# Shaping a minibinder against an actinomycete phosphatidylserine decarboxylase

One arginine on this phosphatidylserine decarboxylase from Actinomycetes met the starting binder in two ways: it paired its charge with aspartates from one helix and lay against a phenylalanine from another. Around it, the site combined further arginines with nonpolar strand and loop residues. The binder was a three-helix miniprotein of 67 residues. Every structure and effect on binding described here was computed, not measured.

Target sequence: MVAPADGIVSLVDDAVPPAESGLGERPRPRVSTFLSIFDVHVQRVPISGRVVSVTHTPGRFVSADLPEASSANERTTMVVRPEGDDDPDPTPRESDIAVVQIAGLLARRIVCTAKVGDHLTIGDTYGLIRFGSRVDVYLPPGTPQRVSVGQRTVGAETPLATLRVRNPTRTGDGG

Starting binder: RSRFERERDRIYERDDRQDDRAYDYYLDRDPQRYLREFEKIAYTFVRDLRRLQRKYPEAFQRFEDEQ

In silico complex, binder last:
Amino acid sequence: MVAPADGIVSLVDDAVPPAESGLGERPRPRVSTFLSIFDVHVQRVPISGRVVSVTHTPGRFVSADLPEASSANERTTMVVRPEGDDDPDPTPRESDIAVVQIAGLLARRIVCTAKVGDHLTIGDTYGLIRFGSRVDVYLPPGTPQRVSVGQRTVGAETPLATLRVRNPTRTGDGG
Amino acid sequence: RSRFERERDRIYERDDRQDDRAYDYYLDRDPQRYLREFEKIAYTFVRDLRRLQRKYPEAFQRFEDEQ
């Protein structure tokens, strides 16, 4: 799993994902990346998988580096089911991840080109924010993060975490 | 307005116009093309902001502090 954007890691913590993700109210591992005005504001797919949902939530435009921005600001939440889970049930689940594009003070638009049902490939550009933005990634419970607060990231390149690859259910012991 | 502020505003306004044109034309027709066009526009924007920062380092620092 790779960083969704160029920027600086601003948070590595546990947090409740946005309600619109449908991922429940229990805290999950979260990595937040802040994009300065000197970063190119495109977002990359952090892991290959199928798009489960895309939800745009209107909101405020407080500074994206503030903790409350994740719940108060205008945002687009994309839920991705990692490759290896062939279950056709569209209901979000614990193994799914959320990628949240969060508008900052000067944001004029958030673009997400992903649609429900799309297969996304790791590292592909899927969206952008103009300007002053943050991208939050919510990981499956128990996922160790591979980055630290203050670390510079390169979108599609910097390792963010290692997810357990879900095997087909034939044996049940890869999982 | 200061020379810094006029040059800053020109950079932002050009970026807005270029992005608006690409958005209006490409987003629905070819969304991946729009993302590529935006990325080109964004590289120019960042380059021009870094030139502005070198030209007016103190004014740019005050601008950043207000963000």
């Amino acid at each position: 799993m790779v960083a969704p954007a160029d920027g600086i890691v601003s948070l590595v913590d546990d947090a409740v994902p946005p309600a619109e993700s449908g991922l429940g109210e229990r805290p999950r591992p979260r990595v937040s990346t802040f994009l300065s005005i000197f970063d190119v504001h495109v977002q990359r797919v952090p892991i290959s998988g199928r798009v489960v949902s895309v939800t745009h939530t209107p909101g405020r435009f407080v500074s994206a580096d503030l903790p409350e921005a994740s719940s108060a600001n205008e945002r687009t939440t994309m839920v991705v089911r990692p490759e290896g889970d062939d279950d056709p049930d569209p209901t979000p689940r614990e193994s799914d991840i959320a990628v949240v594009q969060i508008a900052g003070l000067l944001a004029r638009r958030i673009v997400c080109t992903a649609k429900v049902g799309d297969h996304l490939t790791i590292g592909d550009t899927y969206g952008l924010i103009r300007f002053g933005s943050r991208v939050d990634v919510y990981l499956p419970p128990g996922t160790p993060q591979r980055v630290s607060v203050g670390q510079r990231t390169v979108g599609a390149e910097t390792p963010l975490a290692t997810l357990r690859v879900r095997n087909p259910t034939r044996t049940g012991d890869g999982g | 307005r200061s020379r810094f502020e006029r040059e800053r505003d020109r950079i932002y306004e050009r970026d807005d116009r270029q992005d608006d044109r690409a958005y209006d034309y490409y987003l629905d027709r070819d969304p991946q093309r729009y993302l590529r066009e935006f990325e080109k526009i964004a590289y120019t924007f960042v380059r021009d902001l870094r030139r502005l920062q070198r030209k007016y380092p103190e004014a740019f620092q005050r601008f950043e502090d207000e963000q």

That arginine was target R130. Together with target R108 and R109, it faced the aspartates of binder helix 1. Helix 2 ran from the target's V111 and L128 to its loop at I37 to H41, where helix 3 also made contact. Both chains had a phenylalanine at position 38, so these are distinguished as target F38 and binder F38. Each candidate was made from the running best and compared with it.

## The target loop around F38 and V40

The first candidate, D15S/Y43R/V46I, brought a predicted gain and became the running best. In helix 2, binder V46 had contacted target F38, and the larger isoleucine also reached target D39 and V40. Binder R43 kept the tyrosine's contact with target V40, while S15 in helix 1 gave up a salt bridge to target R130 and most of its contact with F131. Better coverage of the loop may have outweighed that loss, although no substitution was tested alone.

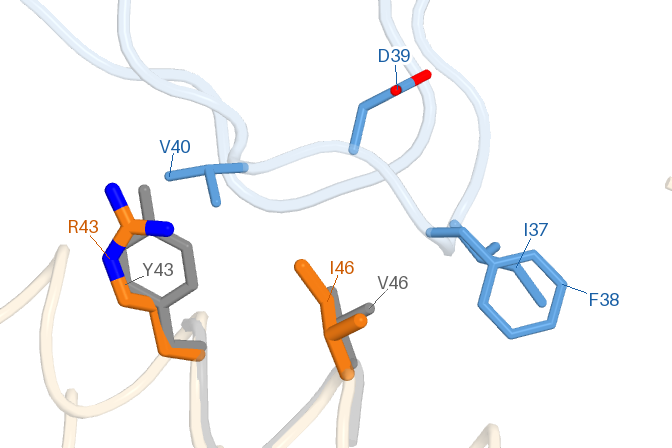
V46I and Y43R are shown with old side chains in gray, new ones in orange, and target I37, F38, D39 and V40 in blue. Only one of the repeated predictions is pictured each time, with dashes for its possible hydrogen bonds; some don't hold up in repeat predictions, and the text doesn't count them.

Q53E/F63H left predicted affinity about the same and was not kept. Binder position 53 only grazed target F38 as either glutamine or glutamate. In helix 3, histidine lost the faint contact that binder F63 had made with target I37, so little interface was at stake.

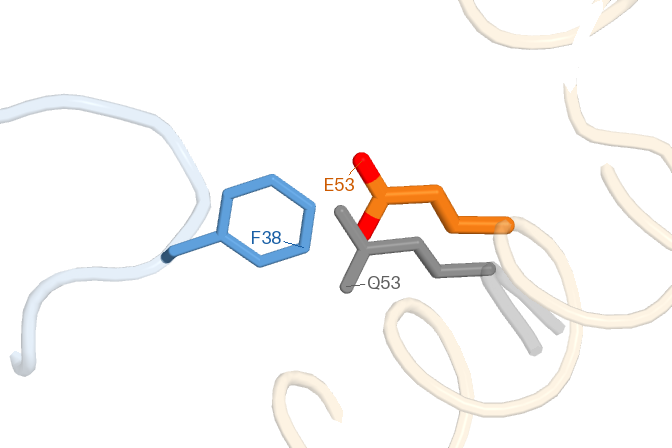
Q53E is shown beside target F38.

With Y23D/Y34D/A42R, predicted binding was far weaker, and the candidate was dropped. Binder Y23 had rested against target R109 and V111, Y34 against target V111 and L128, and A42 lightly against target V40. The altered binder could not be placed reliably, leaving its new contacts unknown. Replacing aromatic cover over nonpolar strand residues with short, charged side chains is a plausible cause, but the bulky arginine may also have contributed.

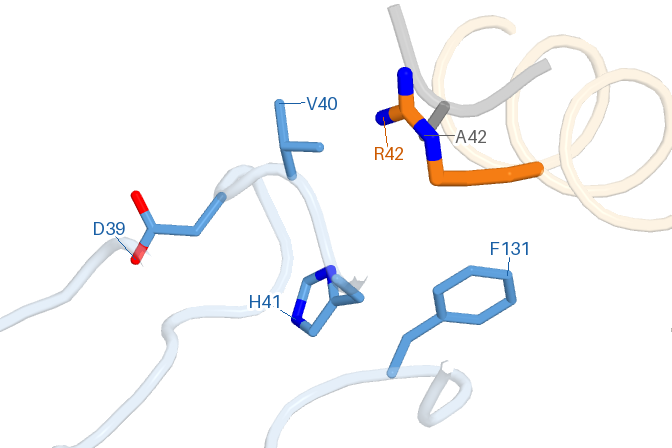
A42R is shown with target D39, V40, H41 and F131.

R50Y/Q67L made no clear difference to predicted binding, so the running best stood. Tyrosine at binder position 50 lay against target F38, as arginine had. At the binder's C terminus, leucine exchanged glancing contacts with target S63 and L106 for contact with I37.

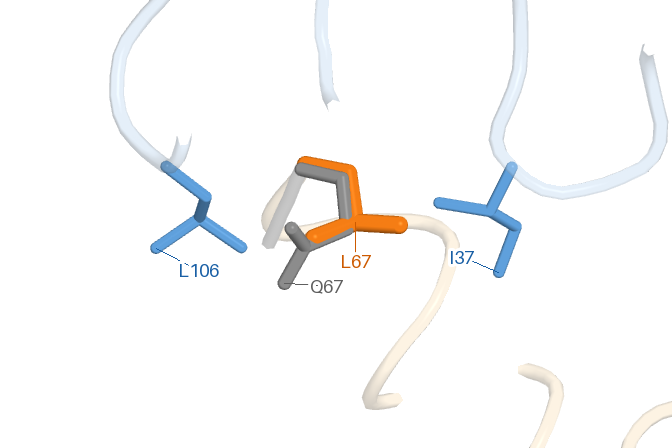
Q67L is shown near target I37 and L106.

## The arginine cluster and neighbouring strands

D16Q/D19L/F38D produced a large predicted loss and was discarded. In helix 1, binder D16 had formed salt bridges with target R108 and R130, and D19 with target R109 and R130; the neutral replacements formed none. Binder F38 had nestled among target H41, V42, L128 and R130. Aspartate there paired with R130 but lost the ring's packing, and binder L35 lost contact with target Y126 to L128. The new charge pair apparently could not repay the combined disruption.

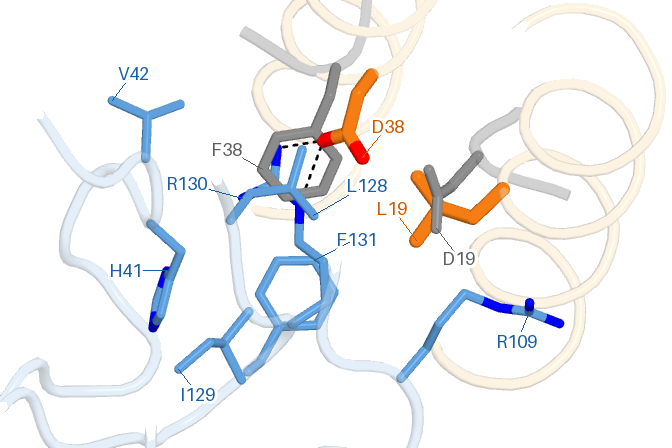
Binder F38D and D19L are shown with target residues including H41, V42, R109, L128 and R130.

For D16E/Y23F, predicted affinity was essentially unchanged, and neither substitution was retained. Binder E16 kept the salt bridge to target R108 and still touched R130, though without the charge pairing. Binder F23 preserved the contacts with target R109 and V111, suggesting that the tyrosine hydroxyl added little.

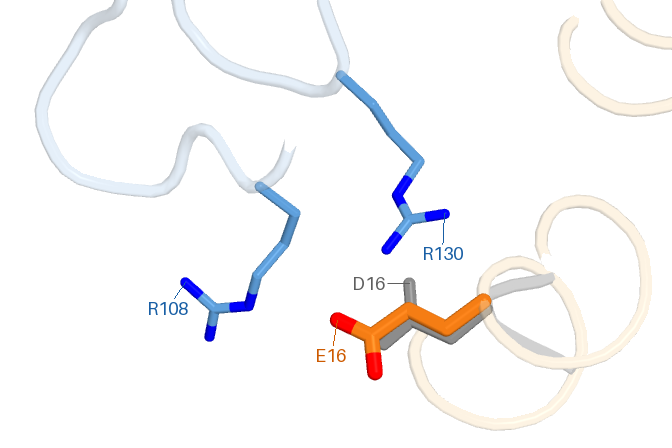
D16E is shown with target R108 and R130.

D20E/Q32M/Y34V was predicted to destabilize the complex greatly and was set aside. Binder D20 had paired with target R109, Q32 had hydrogen-bonded to target T113, and Y34 had covered target V111 and L128. No dependable arrangement of the new complex emerged. Both candidates that removed the Y34 ring fared badly, which hints that it mattered, though each carried other changes.

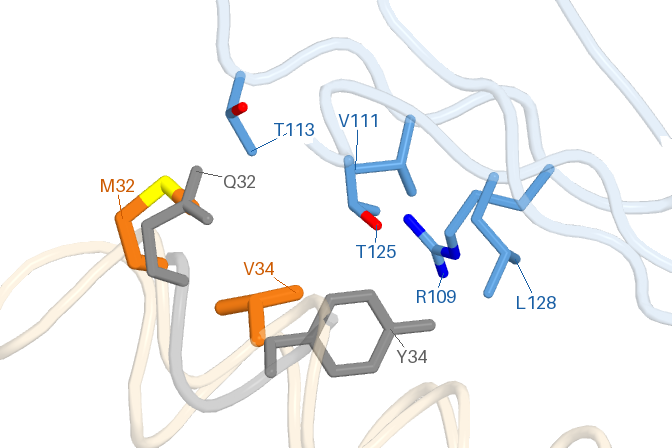
Q32M and Y34V are shown with target R109, V111, T113, T125 and L128.

## Along helix 2 and out to the C terminus

Predicted affinity decreased sharply with Q32E/I46Y, which was not adopted. Binder E32 lost the hydrogen bond to target T113. Binder Y46 kept the isoleucine's loop contacts and added hydrogen bonds to the backbone of target D39 and V40, yet binder L35 lost target Y126 and binder E39 lost target V42. The larger ring may have shifted the helix, although its effect cannot be separated from that of the new charge.

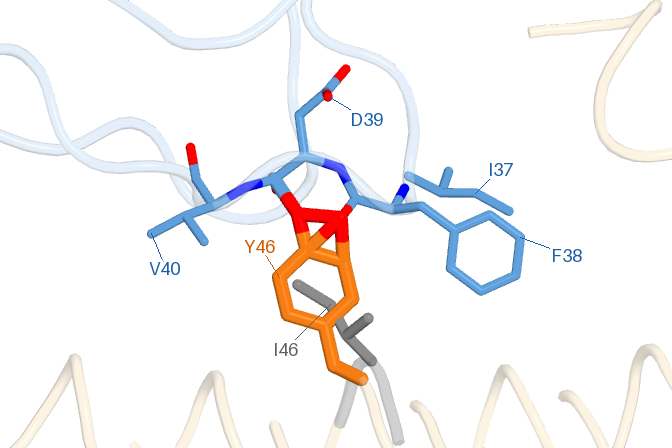
I46Y is shown against target I37, F38, D39 and V40.

R50E/Q67M gave neither a predicted gain nor a loss, leaving the running best in place. Binder position 50 stayed against target F38 despite the charge reversal, consistent with a contact that needed no particular charge. Binder M67 reached target I37 and L106, where glutamine had only skimmed the surface, while binder F38 lost its contact with target H41.

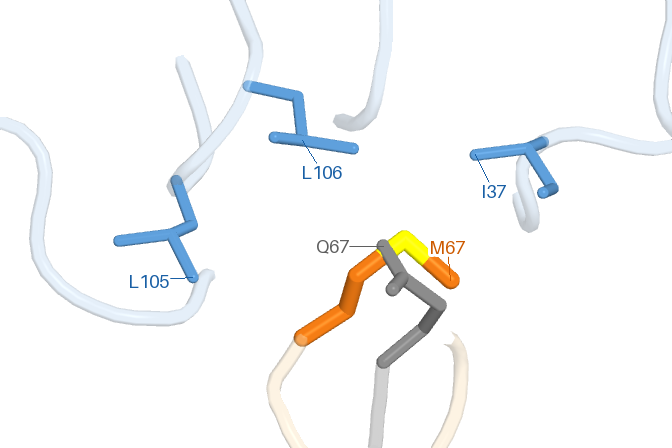
Q67M is shown with target I37, L105 and L106.

With L27N/A42D, predicted affinity increased, and both substitutions joined the running best. Binder position 27, in helix 1, remained at the fringe of target V111. Binder A42 had scarcely reached target V40, whereas aspartate lay against target H41 and hydrogen-bonded to its side chain and backbone. A short carboxylate suits such closely spaced donors, making A42D the likelier contributor. Binder Y12 also gained contact with target F131 and binder E39 with target V40, while binder Y23 lost target V111.

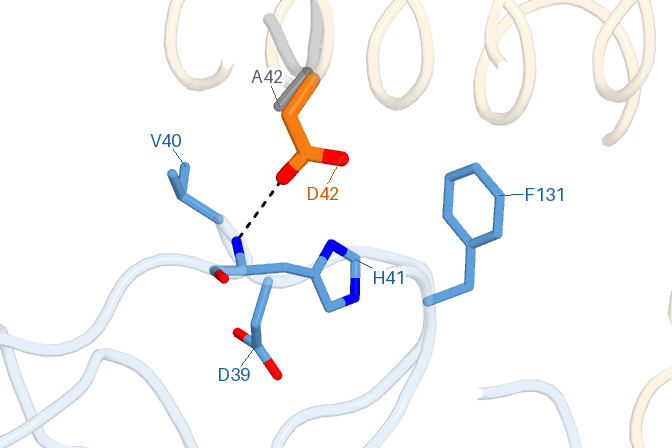
A42D is shown with target D39, V40, H41 and F131.

Q53E/Q67L held predicted binding level and was not carried forward. Binder position 53 contacted target F38 before and after. Leucine at the binder's end settled against target I37 and L106, where glutamine had only brushed L106, and binder Y12 also reached L106. Extra contact at a chain end may be worth little because termini tend to be mobile.

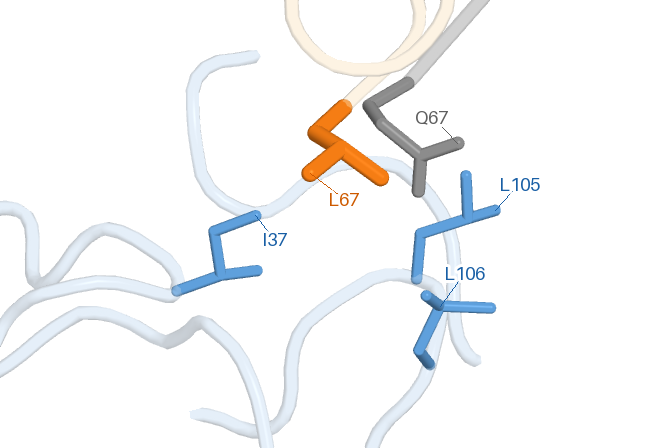
Q67L is shown with target I37, L105 and L106.

## The strand surface around L128

L35E/L49F led to a large predicted loss and was rejected. Binder L35, in helix 2, had spanned target T113 and the stretch from T125 to L128. Glutamate hydrogen-bonded to T113 but withdrew from Y126, G127 and L128, and binder P31 and Q32 both lost their hold on T113. Binder F49 kept the leucine's contacts with target I37 and F38. The contacts therefore point toward position 35, where a charge would be costly to shield from water.

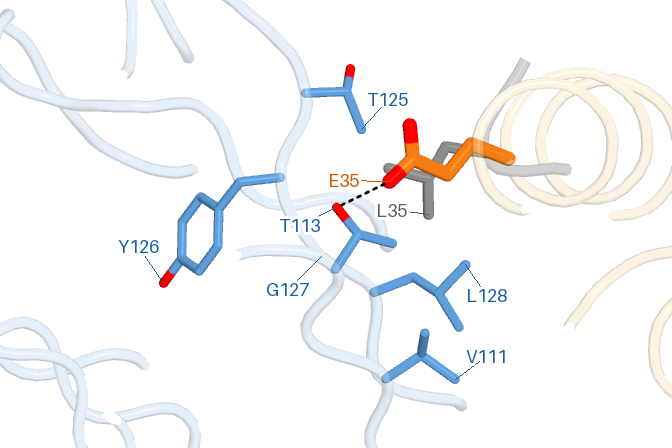
L35E is shown with target V111, T113 and T125 to L128.

Predicted binding was far weaker for L35Y/I46E, so the running best remained. Binder Y35 kept the leucine's partners and added hydrogen bonds to target T113 and the backbone of Y126 and G127. However, binder E46 retained only a trace of contact with target F38, losing D39 and V40. Binder Q32 also lost its hydrogen bond, and binder E39 its packing. The new hydrogen bonds seemingly did not make up for a poorer fit along the helix.

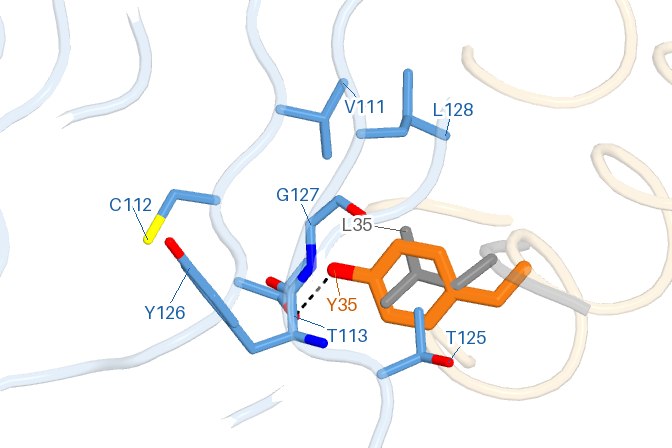
L35Y is shown with target V111 to T113 and T125 to L128.

D24N/F38A/Q67L was predicted to destabilize the complex and was not kept. Binder position 24 had no persistent contact in either form, and L67 again met target I37 and L106. Alanine at binder position 38 reduced the ring's contacts with target H41, V42, L128 and R130 to a light touch on L128, which binder Y34 and L35 both lost. Since Q67L had appeared in neutral candidates, removal of the ring is the most likely cause.

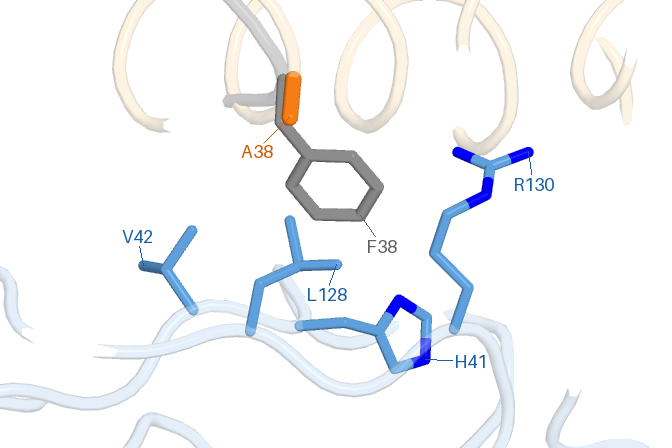
Binder F38A is shown with target H41, V42, L128 and R130.

L35Y/D42K lowered predicted affinity steeply and was discarded. Binder Y35 again hydrogen-bonded to target T113 and the strand backbone, and binder Q32 again lost its own bond to T113. Binder K42 still hydrogen-bonded to the target H41 side chain, but exchanged the H41 backbone for that of target D39 and reached F131. A long, positive side chain may fit poorly here, or the tyrosine may have crowded its neighbours; the contacts do not settle which.

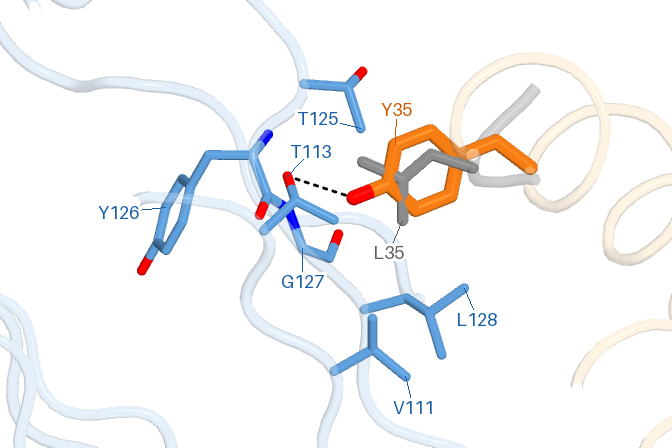
L35Y is shown beside target V111, T113 and T125 to L128.

## The interface edges and target H41

Y23F/R43L had no appreciable effect on predicted binding and was left behind. Either ring at binder position 23 lay against target R109. Binder L43 made less contact with target V40 than arginine had, suggesting that this contact contributed little.

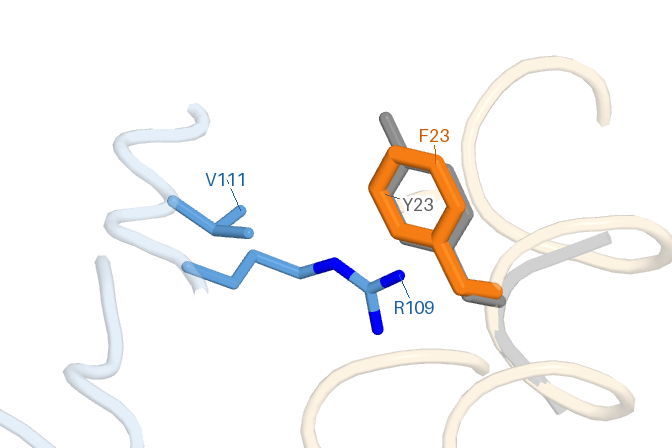
Y23F is shown with target R109 and V111.

F60M/F63H was predicted to stabilize the complex and became the running best. In helix 3, binder M60 kept target F38 but released I37, while binder position 63 remained marginal to I37. Elsewhere, binder E64 gained contact with target F38, binder Y12 reached target L106, and the backbone of binder Q67 hydrogen-bonded to target S63. Flexible methionine may have let the helix settle differently. F63H had earlier appeared in a neutral candidate, but on another background, so the credit remains uncertain.

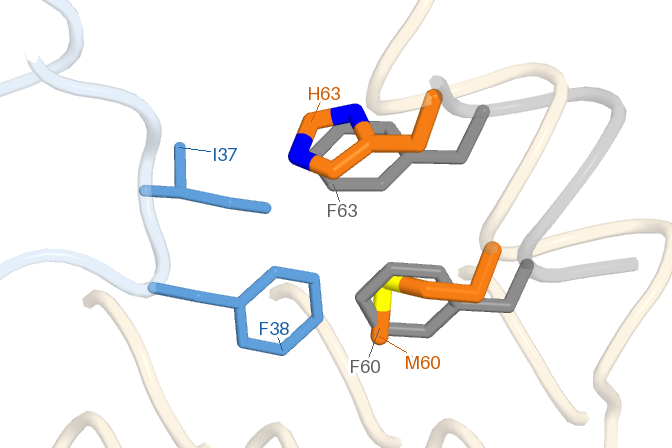
F60M and F63H are shown with target I37 and F38.

E13D/D42G resulted in a predicted loss and was not adopted. Binder position 13 made no lasting contact with either side chain. Glycine at binder position 42 gave up the hydrogen bonds and packing with target H41, leaving a faint contact with V40, and binder Y12 lost target F131. This supports a role for the aspartate, although glycine can also weaken a helix.

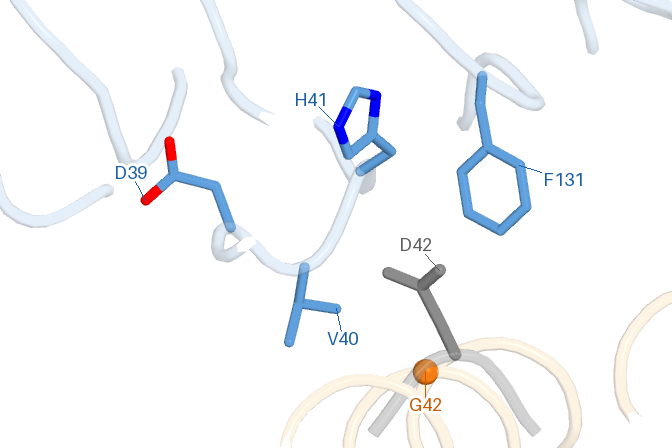
D42G is shown with target D39, V40, H41 and F131.

## The whole interface

The best design overall carried D15S/L27N/A42D/Y43R/V46I/F60M/F63H. Its predicted binding was far stronger than that of the starting binder, and its interface was modelled with confidence.

Final binder: RSRFERERDRIYERSDRQDDRAYDYYNDRDPQRYLREFEKIDRTFIRDLRRLQRKYPEAMQRHEDEQ

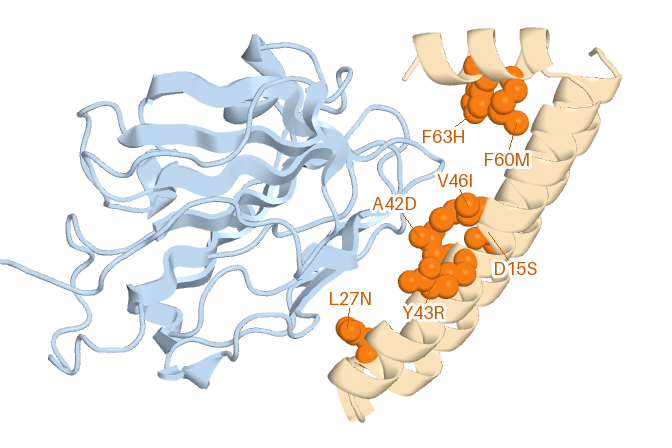
The final complex is shown with the target in pale blue, the binder in pale orange, and side chains that differ from the start as orange spheres.

The predictions favored a binder with a nonpolar core on helix 2: an aromatic ring at position 34 over target V111 and L128, leucine at 35 along target T125 to L128, and phenylalanine at 38 among target H41, V42, L128 and R130. Further along, they favored aspartate at binder position 42 to hydrogen-bond with target H41, and isoleucine at 46 against the target loop. Acidic side chains at binder positions 16, 19 and 20 complemented the target's arginines, while the one at 15 was dispensable. In helix 3, methionine at 60 was favored together with histidine at 63.

The predicted losses argued against putting charges at binder positions 34, 35, 38 or 46, shrinking the rings at 34 or 38, placing tyrosine at 35 or 46, or using glycine or a long basic residue at 42. Loss of the hydrogen bond from binder Q32 to target T113 also repeatedly accompanied weaker predicted binding. All of these preferences were inferred from combined substitutions. Binder positions 43, 50, 53 and 67 tolerated variety, and overall the predictions favored new polar contacts only where the existing packing of helix 2 stayed intact.